# Side-chain replacements in a minibinder against Cupin

Target, Cupin: MDFPFLEEKVGNRLFLREFRENVDSDELIWHQDREDRIVTVVEANGWKLQMDNELPVLLKEGSVYSIPAYVYHRVIKGFGRLLVQVEKKT

Starting minibinder: MTIDEIFKLIRKFLSELFKEGKEKKEIFRELKEFLREVFEKEGEILKIEEDENLLIVEVVLNDGKRYILFFKFDDDGNMGPFSKKIN

Folding the sequences together gives this model.
């Protein structure tokens, strides 16, 4: 029920997602989604994205990452909060 | 196999089920069958509990280590497996 992030809908299929600085890393678990997602990094300091069977990559502010449907992924905690814009594509 | 290696197998299995477009009810059924097959070889299932969106499976591995496995499902996808080691 409880997600490790807060989320606000800011447009059609567009969401602003915040992982708070004090989030417990044990809550940042592997998950998959049934829709493709485009993730734009608004604020990140040392946070990483790991796709299943890949090495983690550093999330860079202003950069865009594509997460295919059904592929397991997780974020790895850095410093401060992680703020991303998520676009869900059909 | 270690629990981490088993989790990788489960993630691959679930990815393919979701990719095939199966309904949540069928995913639950197929996941339970897969877990029974895995833990027939890698240990033993001690208990299965489920409700509409949550599957909880208590297992013991061949080395005696016990885990409670959690799978959470919603309309967007699923979170898990994740575990709590008991001993």
């Amino acid at each position: 029920m409880d997600f490790p992030f807060l989320e606000e809908k800011v447009g059609n299929r567009l969401f602003l997602r915040e992982f708070r600085e004090n989030v417990d890393s044990d809550e940042l678990i592997w998950h998959q989604d049934r829709e493709d997602r485009i993730v734009t990094v608004v604020e990140a300091n040392g946070w990483k994205l790991q796709m299943d069977n890949e090495l983690p990559v550093l999330l860079k502010e202003g950069s865009v990452y594509s997460i295919p449907a059904y592929v397991y992924h997780r974020v790895i905690k850095g410093f401060g909060r992680l703020l991303v814009q998520v676009e869900k594509k059909t | 196999m270690t629990i981490d290696e088993i989790f990788k197998l489960i993630r691959k299995f679930l990815s393919e089920l979701f990719k095939e477009g199966k309904e949540k009810k069928e995913i639950f059924r197929e996941l339970k069958e897969f877990l029974r097959e895995v833990f027939e070889k890698e240990g033993e299932i001690l208990k299965i509990e489920e409700d509409e969106n949550l599957l909880i499976v208590e297992v013991v591995l061949n080395d005696g280590k016990r885990y409670i496995l959690f799978f959470k499902f919603d309309d967007d996808g699923n979170m898990g497996p994740f575990s709590k080691k008991i001993n």

All structures and binding outcomes here were predicted computationally, and none was measured.

## Round 1: Asp76Ala and Met79Gly

Introducing Asp76Ala and Met79Gly into the binder lowered its predicted affinity. Ala76 still touched target Arg34 but lost the loop's backbone hydrogen bond to it and the salt bridge to target Lys88. In strand 4, Gly79 gave up methionine's packing on target Phe3, Ile29 and His31. The binder shifted, rearranging its backbone bonds, and neither replacement could be blamed alone.

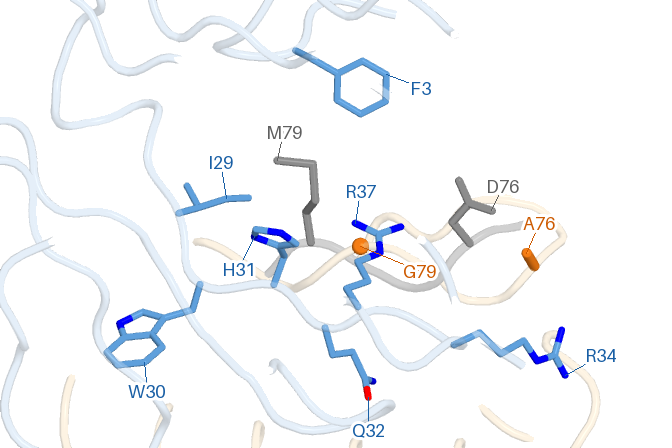
Asp76Ala and Met79Gly near target Phe3, Ile29, His31 and Arg34, with old side chains gray, new ones orange and target residues blue. The close-ups each come from a single predicted structure, whose polar contacts are dashed; the text follows the consensus of the predictions, so the two can differ.

## Round 2: Arg11His

There was reason to expect much weaker binding with Arg11His. From helix 1, Arg11 had packed against target Trp30 and Tyr72 and formed a salt bridge with target Asp52. The variant could not be placed reliably, probably because histidine is shorter and mostly uncharged.

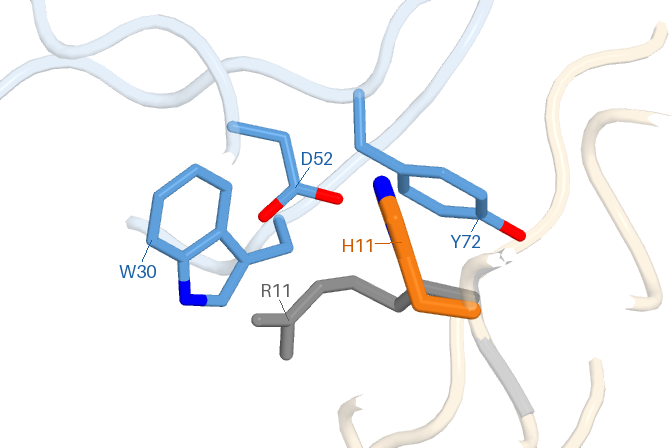
Arg11His, overlaid on the earlier pose, with target Trp30, Asp52 and Tyr72.

## Round 3: Leu14Tyr and Gly77Ala

The modelled effect of Leu14Tyr with Gly77Ala was a large loss of binding. Leu14, in helix 1, had rested on target Tyr72 and bonded through its backbone to target Gln32, while Gly77 only grazed the target. Either larger residue might have crowded the interface, but no dependable pose emerged to show this.

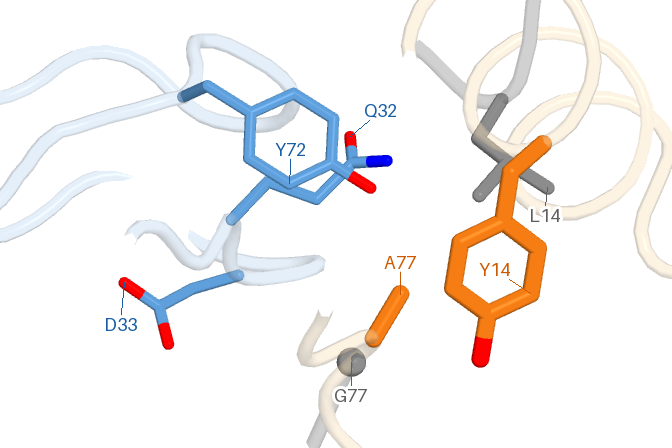
Leu14Tyr and Gly77Ala with target Gln32, Asp33 and Tyr72.

## Round 4: Arg11His and Asn78Ser

With Arg11His and Asn78Ser, predicted binding dropped. Besides removing the arginine, this shortened a strand 4 residue that had hydrogen-bonded to target Gln32 and Tyr72. The drop was smaller than with Arg11His alone, but both poses were too uncertain to explain why.

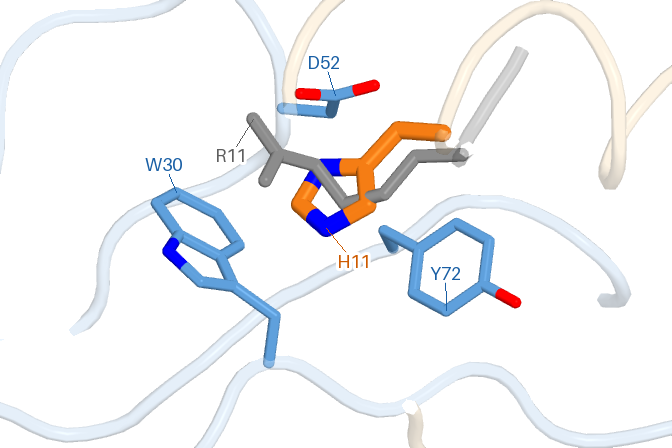
Arg11His with target Trp30, Asp52 and Tyr72.

## Round 5: Arg11Ile and Leu14Tyr

Introducing Arg11Ile and Leu14Tyr sharply lowered predicted affinity. Both original residues had packed on target Tyr72, and isoleucine could not supply a charge for target Asp52. With no reliable placement, their separate effects remained unknown.

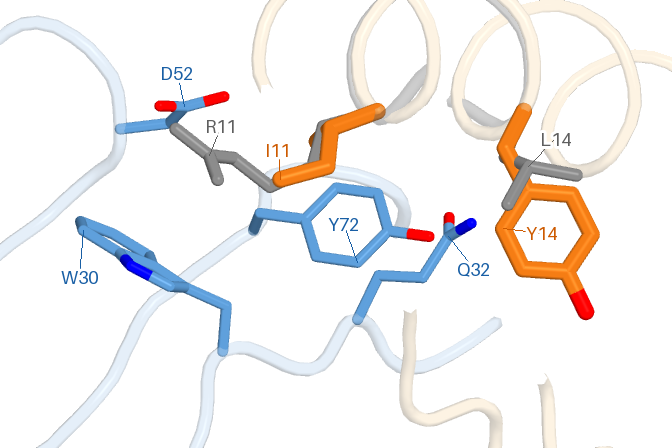
Arg11Ile and Leu14Tyr, overlaid on the earlier pose, with target Trp30, Gln32, Asp52 and Tyr72.

## Round 6: Arg11Leu and Gly80Tyr

Arg11Leu with Gly80Tyr was expected to make binding far weaker. Leucine removed the charge at position 11, and tyrosine added a large ring where Gly80 had made backbone bonds to target Trp30 and Tyr72. Crowding was plausible, although the binder's position was unresolved and losing arginine might have sufficed.

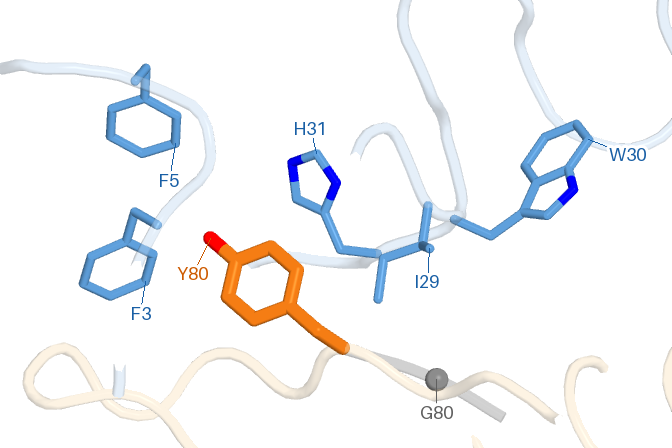
Gly80Tyr, overlaid on the earlier pose, with target Phe3, Ile29, Trp30 and His31.

## Round 7: Pro81Met and Phe82Lys

The computed effect of Pro81Met with Phe82Lys was a large gain in binding, and this design became the current lead. Pro81, in strand 4, had made no lasting contact, whereas Met81 packed on target Tyr72 and paired its backbone with target Trp30. Proline lacks an amide hydrogen, so replacing it may have improved strand pairing. Lys82 touched target Ile29 as phenylalanine had, and binder Asp76 lost its bonds to target Arg34 and Lys88. The gain belonged to the pair, since neither was tested alone.

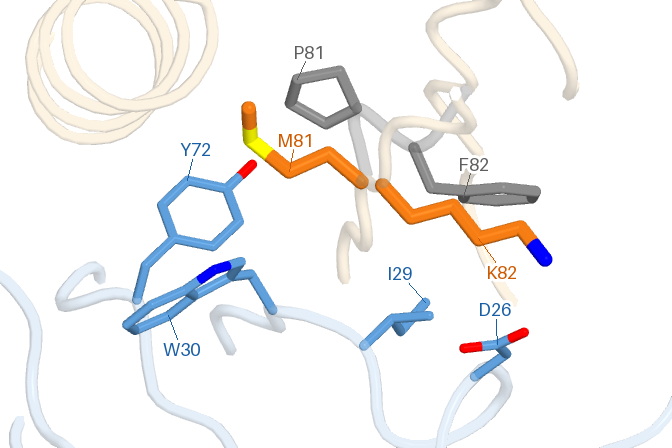
Pro81Met and Phe82Lys with target Asp26, Ile29, Trp30 and Tyr72.

## Round 8: Arg11Ser and Met79Ile

With Arg11Ser and Met79Ile, modelled binding fell steeply, and no trustworthy pose remained. Serine lacked the reach and charge for target Asp52. Isoleucine put a branched side chain where Met79 now made backbone bonds to target His31 and Gln32, but its share of the loss was unclear.

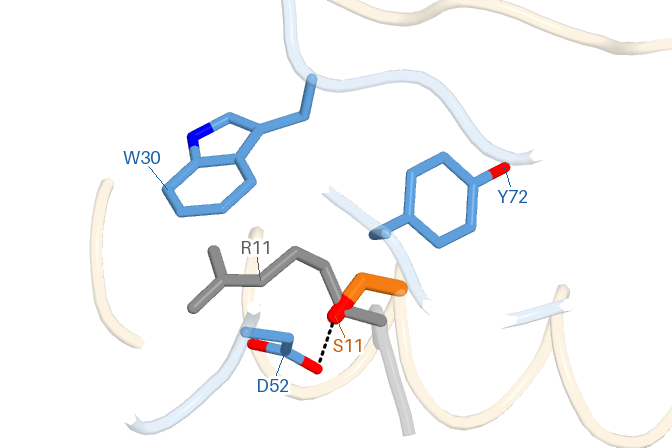
Arg11Ser with target Trp30, Asp52 and Tyr72.

## Round 9: Ser15Lys and Lys82Glu

Introducing Ser15Lys and Lys82Glu greatly lowered predicted affinity. Ser15, in helix 1, had hydrogen-bonded to the backbone of target Tyr70; lysine merely packed on that residue, and binder Leu14 lost its bond to target Gln32. Glu82 kept the contact with target Ile29 but reversed the charge. Either the lost bonds or the reversal could have been responsible.

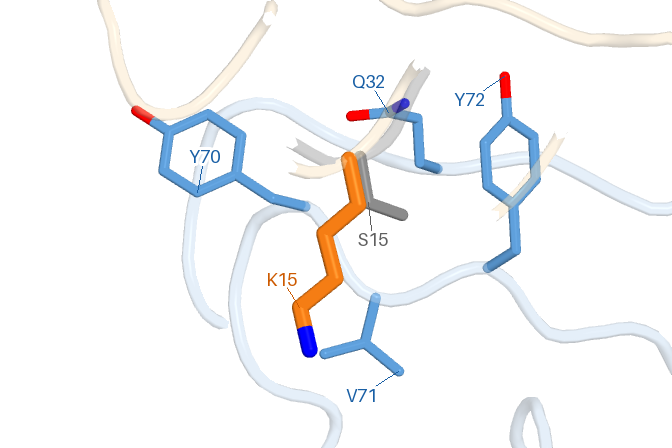
Ser15Lys with target Gln32, Tyr70, Val71 and Tyr72.

## Round 10: Phe18Leu and Lys19Ala

There was reason to expect far weaker binding from Phe18Leu with Lys19Ala, both in helix 1. Phe18 had covered target Gln32, Asp33, Arg34 and Tyr70, while leucine reached only Gln32 and Tyr70. Ala19 still touched target Tyr70, but binder Leu14 again lost its hydrogen bond. Smaller side chains probably filled this surface less well.

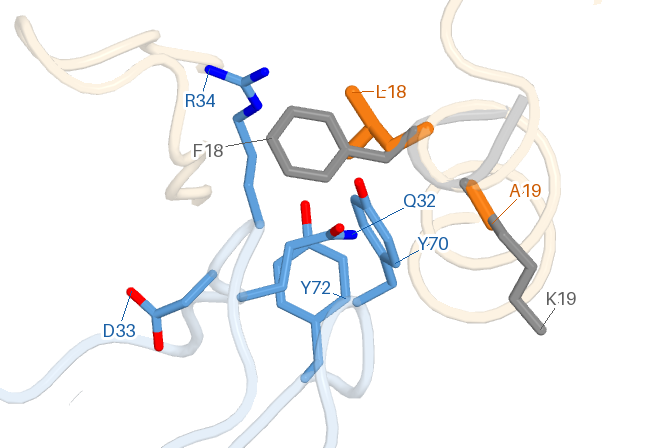
Phe18Leu and Lys19Ala with target Gln32, Asp33, Arg34 and Tyr70.

## Round 11: Asn78Gly

Asn78Gly improved predicted binding over the current lead and was carried forward. Asn78 had hydrogen-bonded to target Asp33 and the backbone of Arg34, whereas glycine only brushed that stretch. However, binder Asp74 gained packing on target His31, and binder Asp76 formed salt bridges with target Arg37 and Lys88. Removing a side chain seemed to let its neighbours settle into better contacts.

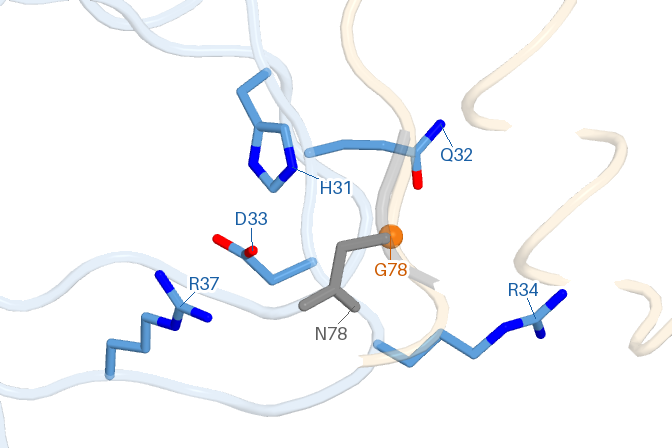
Asn78Gly with target His31, Gln32, Asp33, Arg34 and Arg37.

## Round 12: Phe18Gln

With Phe18Gln, modelled binding dropped. Glutamine added a hydrogen bond to target Gln32 and still touched Tyr70, but lost the packing on target Arg34. Binder Asp74 also lost its packing on target His31. One polar bond apparently did not make up for a broad aromatic face.

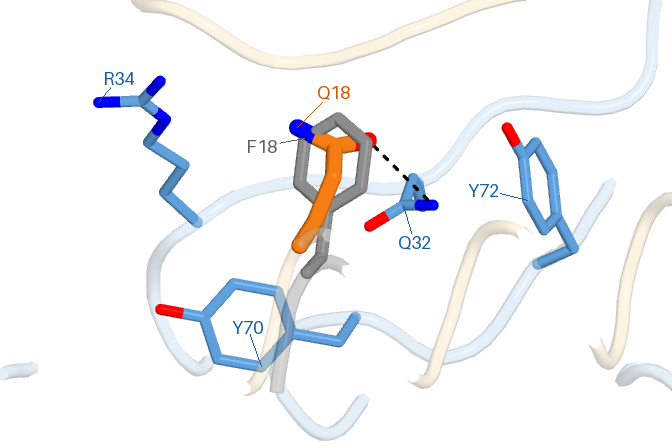
Phe18Gln with target Gln32, Arg34, Tyr70 and Tyr72.

## Round 13: Lys19Glu

Introducing Lys19Glu left predicted affinity about the same, and the current lead stayed. Both residues packed on target Tyr70, suggesting that this contact relied on the side chain's carbon stem more than its charge.

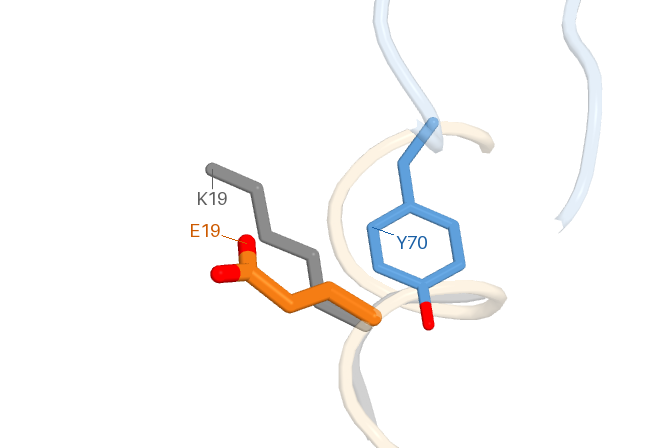
Lys19Glu with target Tyr70.

## Round 14: Arg11Glu and Gly80Leu

Arg11Glu with Gly80Leu was expected to weaken binding greatly. Glutamate put a negative charge where arginine had paired with target Asp52, and leucine added bulk where Gly80 had skimmed target Ile29, Trp30 and His31. Repulsion and crowding were both possible, but the variant had no credible pose.

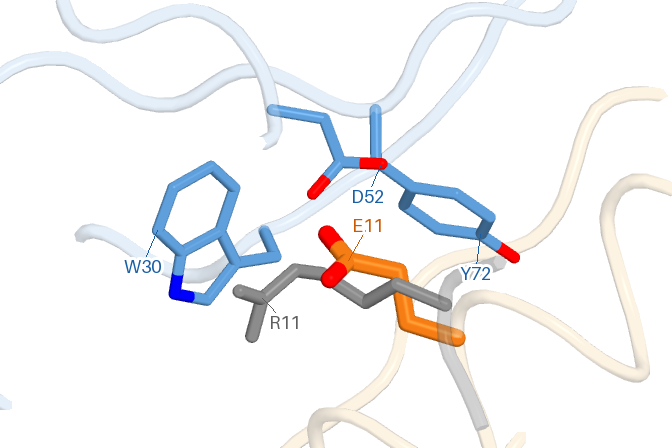
Arg11Glu with target Trp30, Asp52 and Tyr72.

## Round 15: Phe7Gln and Phe73Tyr

The predicted effect of Phe7Gln with Phe73Tyr was improved binding, and both entered the current lead. Position 7, in helix 1, had no persistent target contact before or after. In strand 3, Tyr73 made a hydrogen bond to target Arg34 that Phe73 had lacked. Its added hydroxyl offered a likely explanation, though an indirect contribution from Gln7 remained possible. Binder Asp76 also came near the like-charged target Asp33.

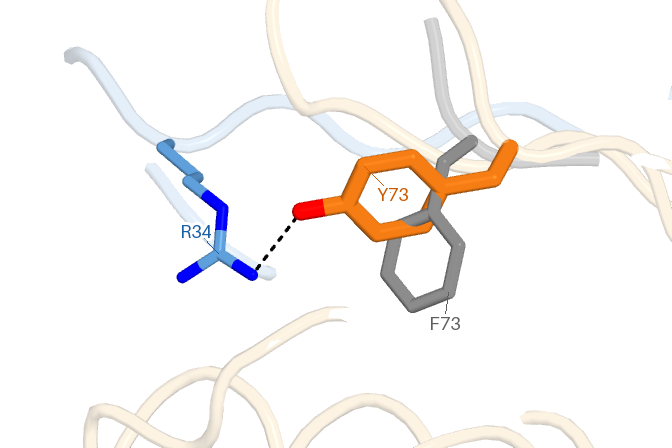
Phe73Tyr with target Arg34.

## Round 16: Phe18Leu and Gly78Glu

With Phe18Leu and Gly78Glu, computed binding fell sharply. Leu18 lost the ring's contact with target Arg34. Glu78 packed on target Phe3 and formed a salt bridge with Arg37, but sat close to negatively charged target Asp33, and binder Asp74 lost its hold on target His31. Refilling position 78 may have undone glycine's benefit, although leucine could also have contributed.

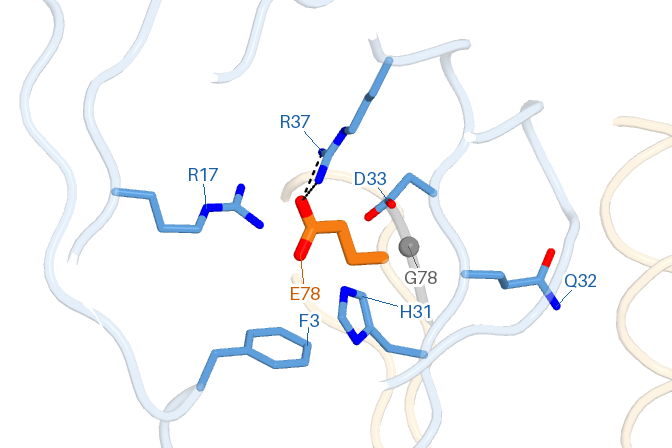
Gly78Glu with target Phe3, His31, Asp33 and Arg37.

## Round 17: Lys19Glu and Met79Gly

Introducing Lys19Glu and Met79Gly kept predicted affinity roughly level, and neither was retained. Glu19 still touched target Tyr70. Gly79 kept its backbone pairing with target Gln32, although binder positions 79 and 81 both lost contact with target Tyr72. Since Lys19Glu alone had been neutral, the Met79 side chain appeared dispensable in this design.

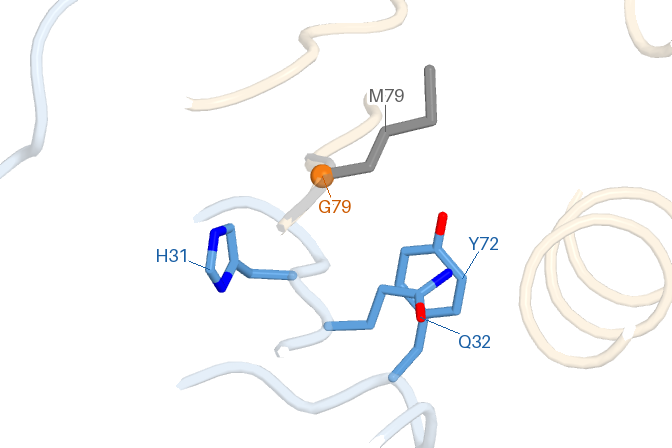
Met79Gly with target His31, Gln32 and Tyr72.

## Round 18: Phe18Leu and Lys82Pro

There was reason to expect weaker binding from Phe18Leu with Lys82Pro. This time Leu18 retained contact with target Gln32, Arg34 and Tyr70, and Pro82 still touched target Ile29, so the contacts did not explain the decline. A smaller packing surface or proline's constrained backbone might have mattered.

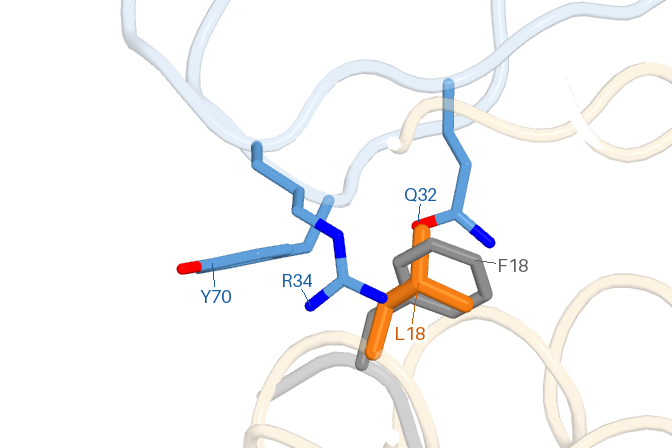
Phe18Leu with target Gln32, Arg34 and Tyr70.

## Round 19: Asp74Glu and Asp76Leu

The modelled effect of Asp74Glu with Asp76Leu was reduced binding. In strand 3, the longer Glu74 kept the hydrogen bond to target His31, but lost packing on Phe3 and approached the like charge of target Asp33. Leu76 gave up the salt bridge to target Arg37 and only grazed Lys88. Together they seemed to lose an attraction while merely relocating a repulsion.

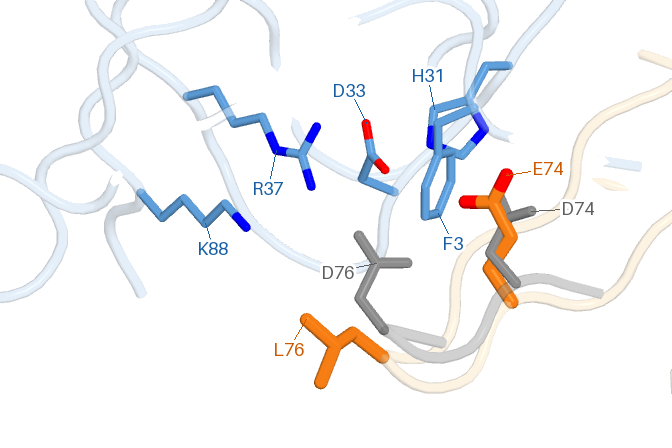
Asp74Glu and Asp76Leu with target Phe3, His31, Asp33, Arg37 and Lys88.

## The final design

The best design came from round 15 and carried Phe7Gln, Phe73Tyr, Asn78Gly, Pro81Met and Phe82Lys. It was predicted to bind far better than the starting minibinder, with a confidently modelled interface.

Final sequence: MTIDEIQKLIRKFLSELFKEGKEKKEIFRELKEFLREVFEKEGEILKIEEDENLLIVEVVLNDGKRYILFFKYDDDGGMGMKSKKIN

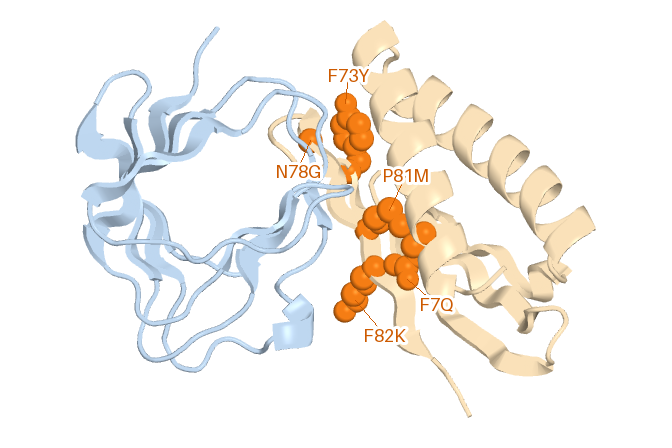
The final complex, with the target pale blue, the binder pale orange and side chains that differ from the start as orange spheres.

## What this target wants from a binder

On the binder's helix 1, the predictions favored long, positively charged Arg11 against target Trp30, Asp52 and Tyr72, and aromatic Phe18 across target Gln32, Arg34 and Tyr70. Every variant that replaced either fared worse. Hydrophobic Leu14 and small, hydrogen-bonding Ser15 also looked worth keeping, though neither was changed alone. Position 19 accepted either charge.

Along strand 4, the predictions favored backbone pairing with target Trp30 and Gln32, glycine at binder position 78, and Met81 together with Lys82. The side chain at 79 mattered little in the final design. Nearby, they favored a hydroxyl on binder Tyr73 for target Arg34, and short acids at 74 and 76 for target His31 and Arg37.

Paired replacements suggested, less firmly, avoiding added bulk at binder positions 14, 77 and 80, proline at 81 or 82, glutamate at 82, and longer acids reaching toward target Asp33.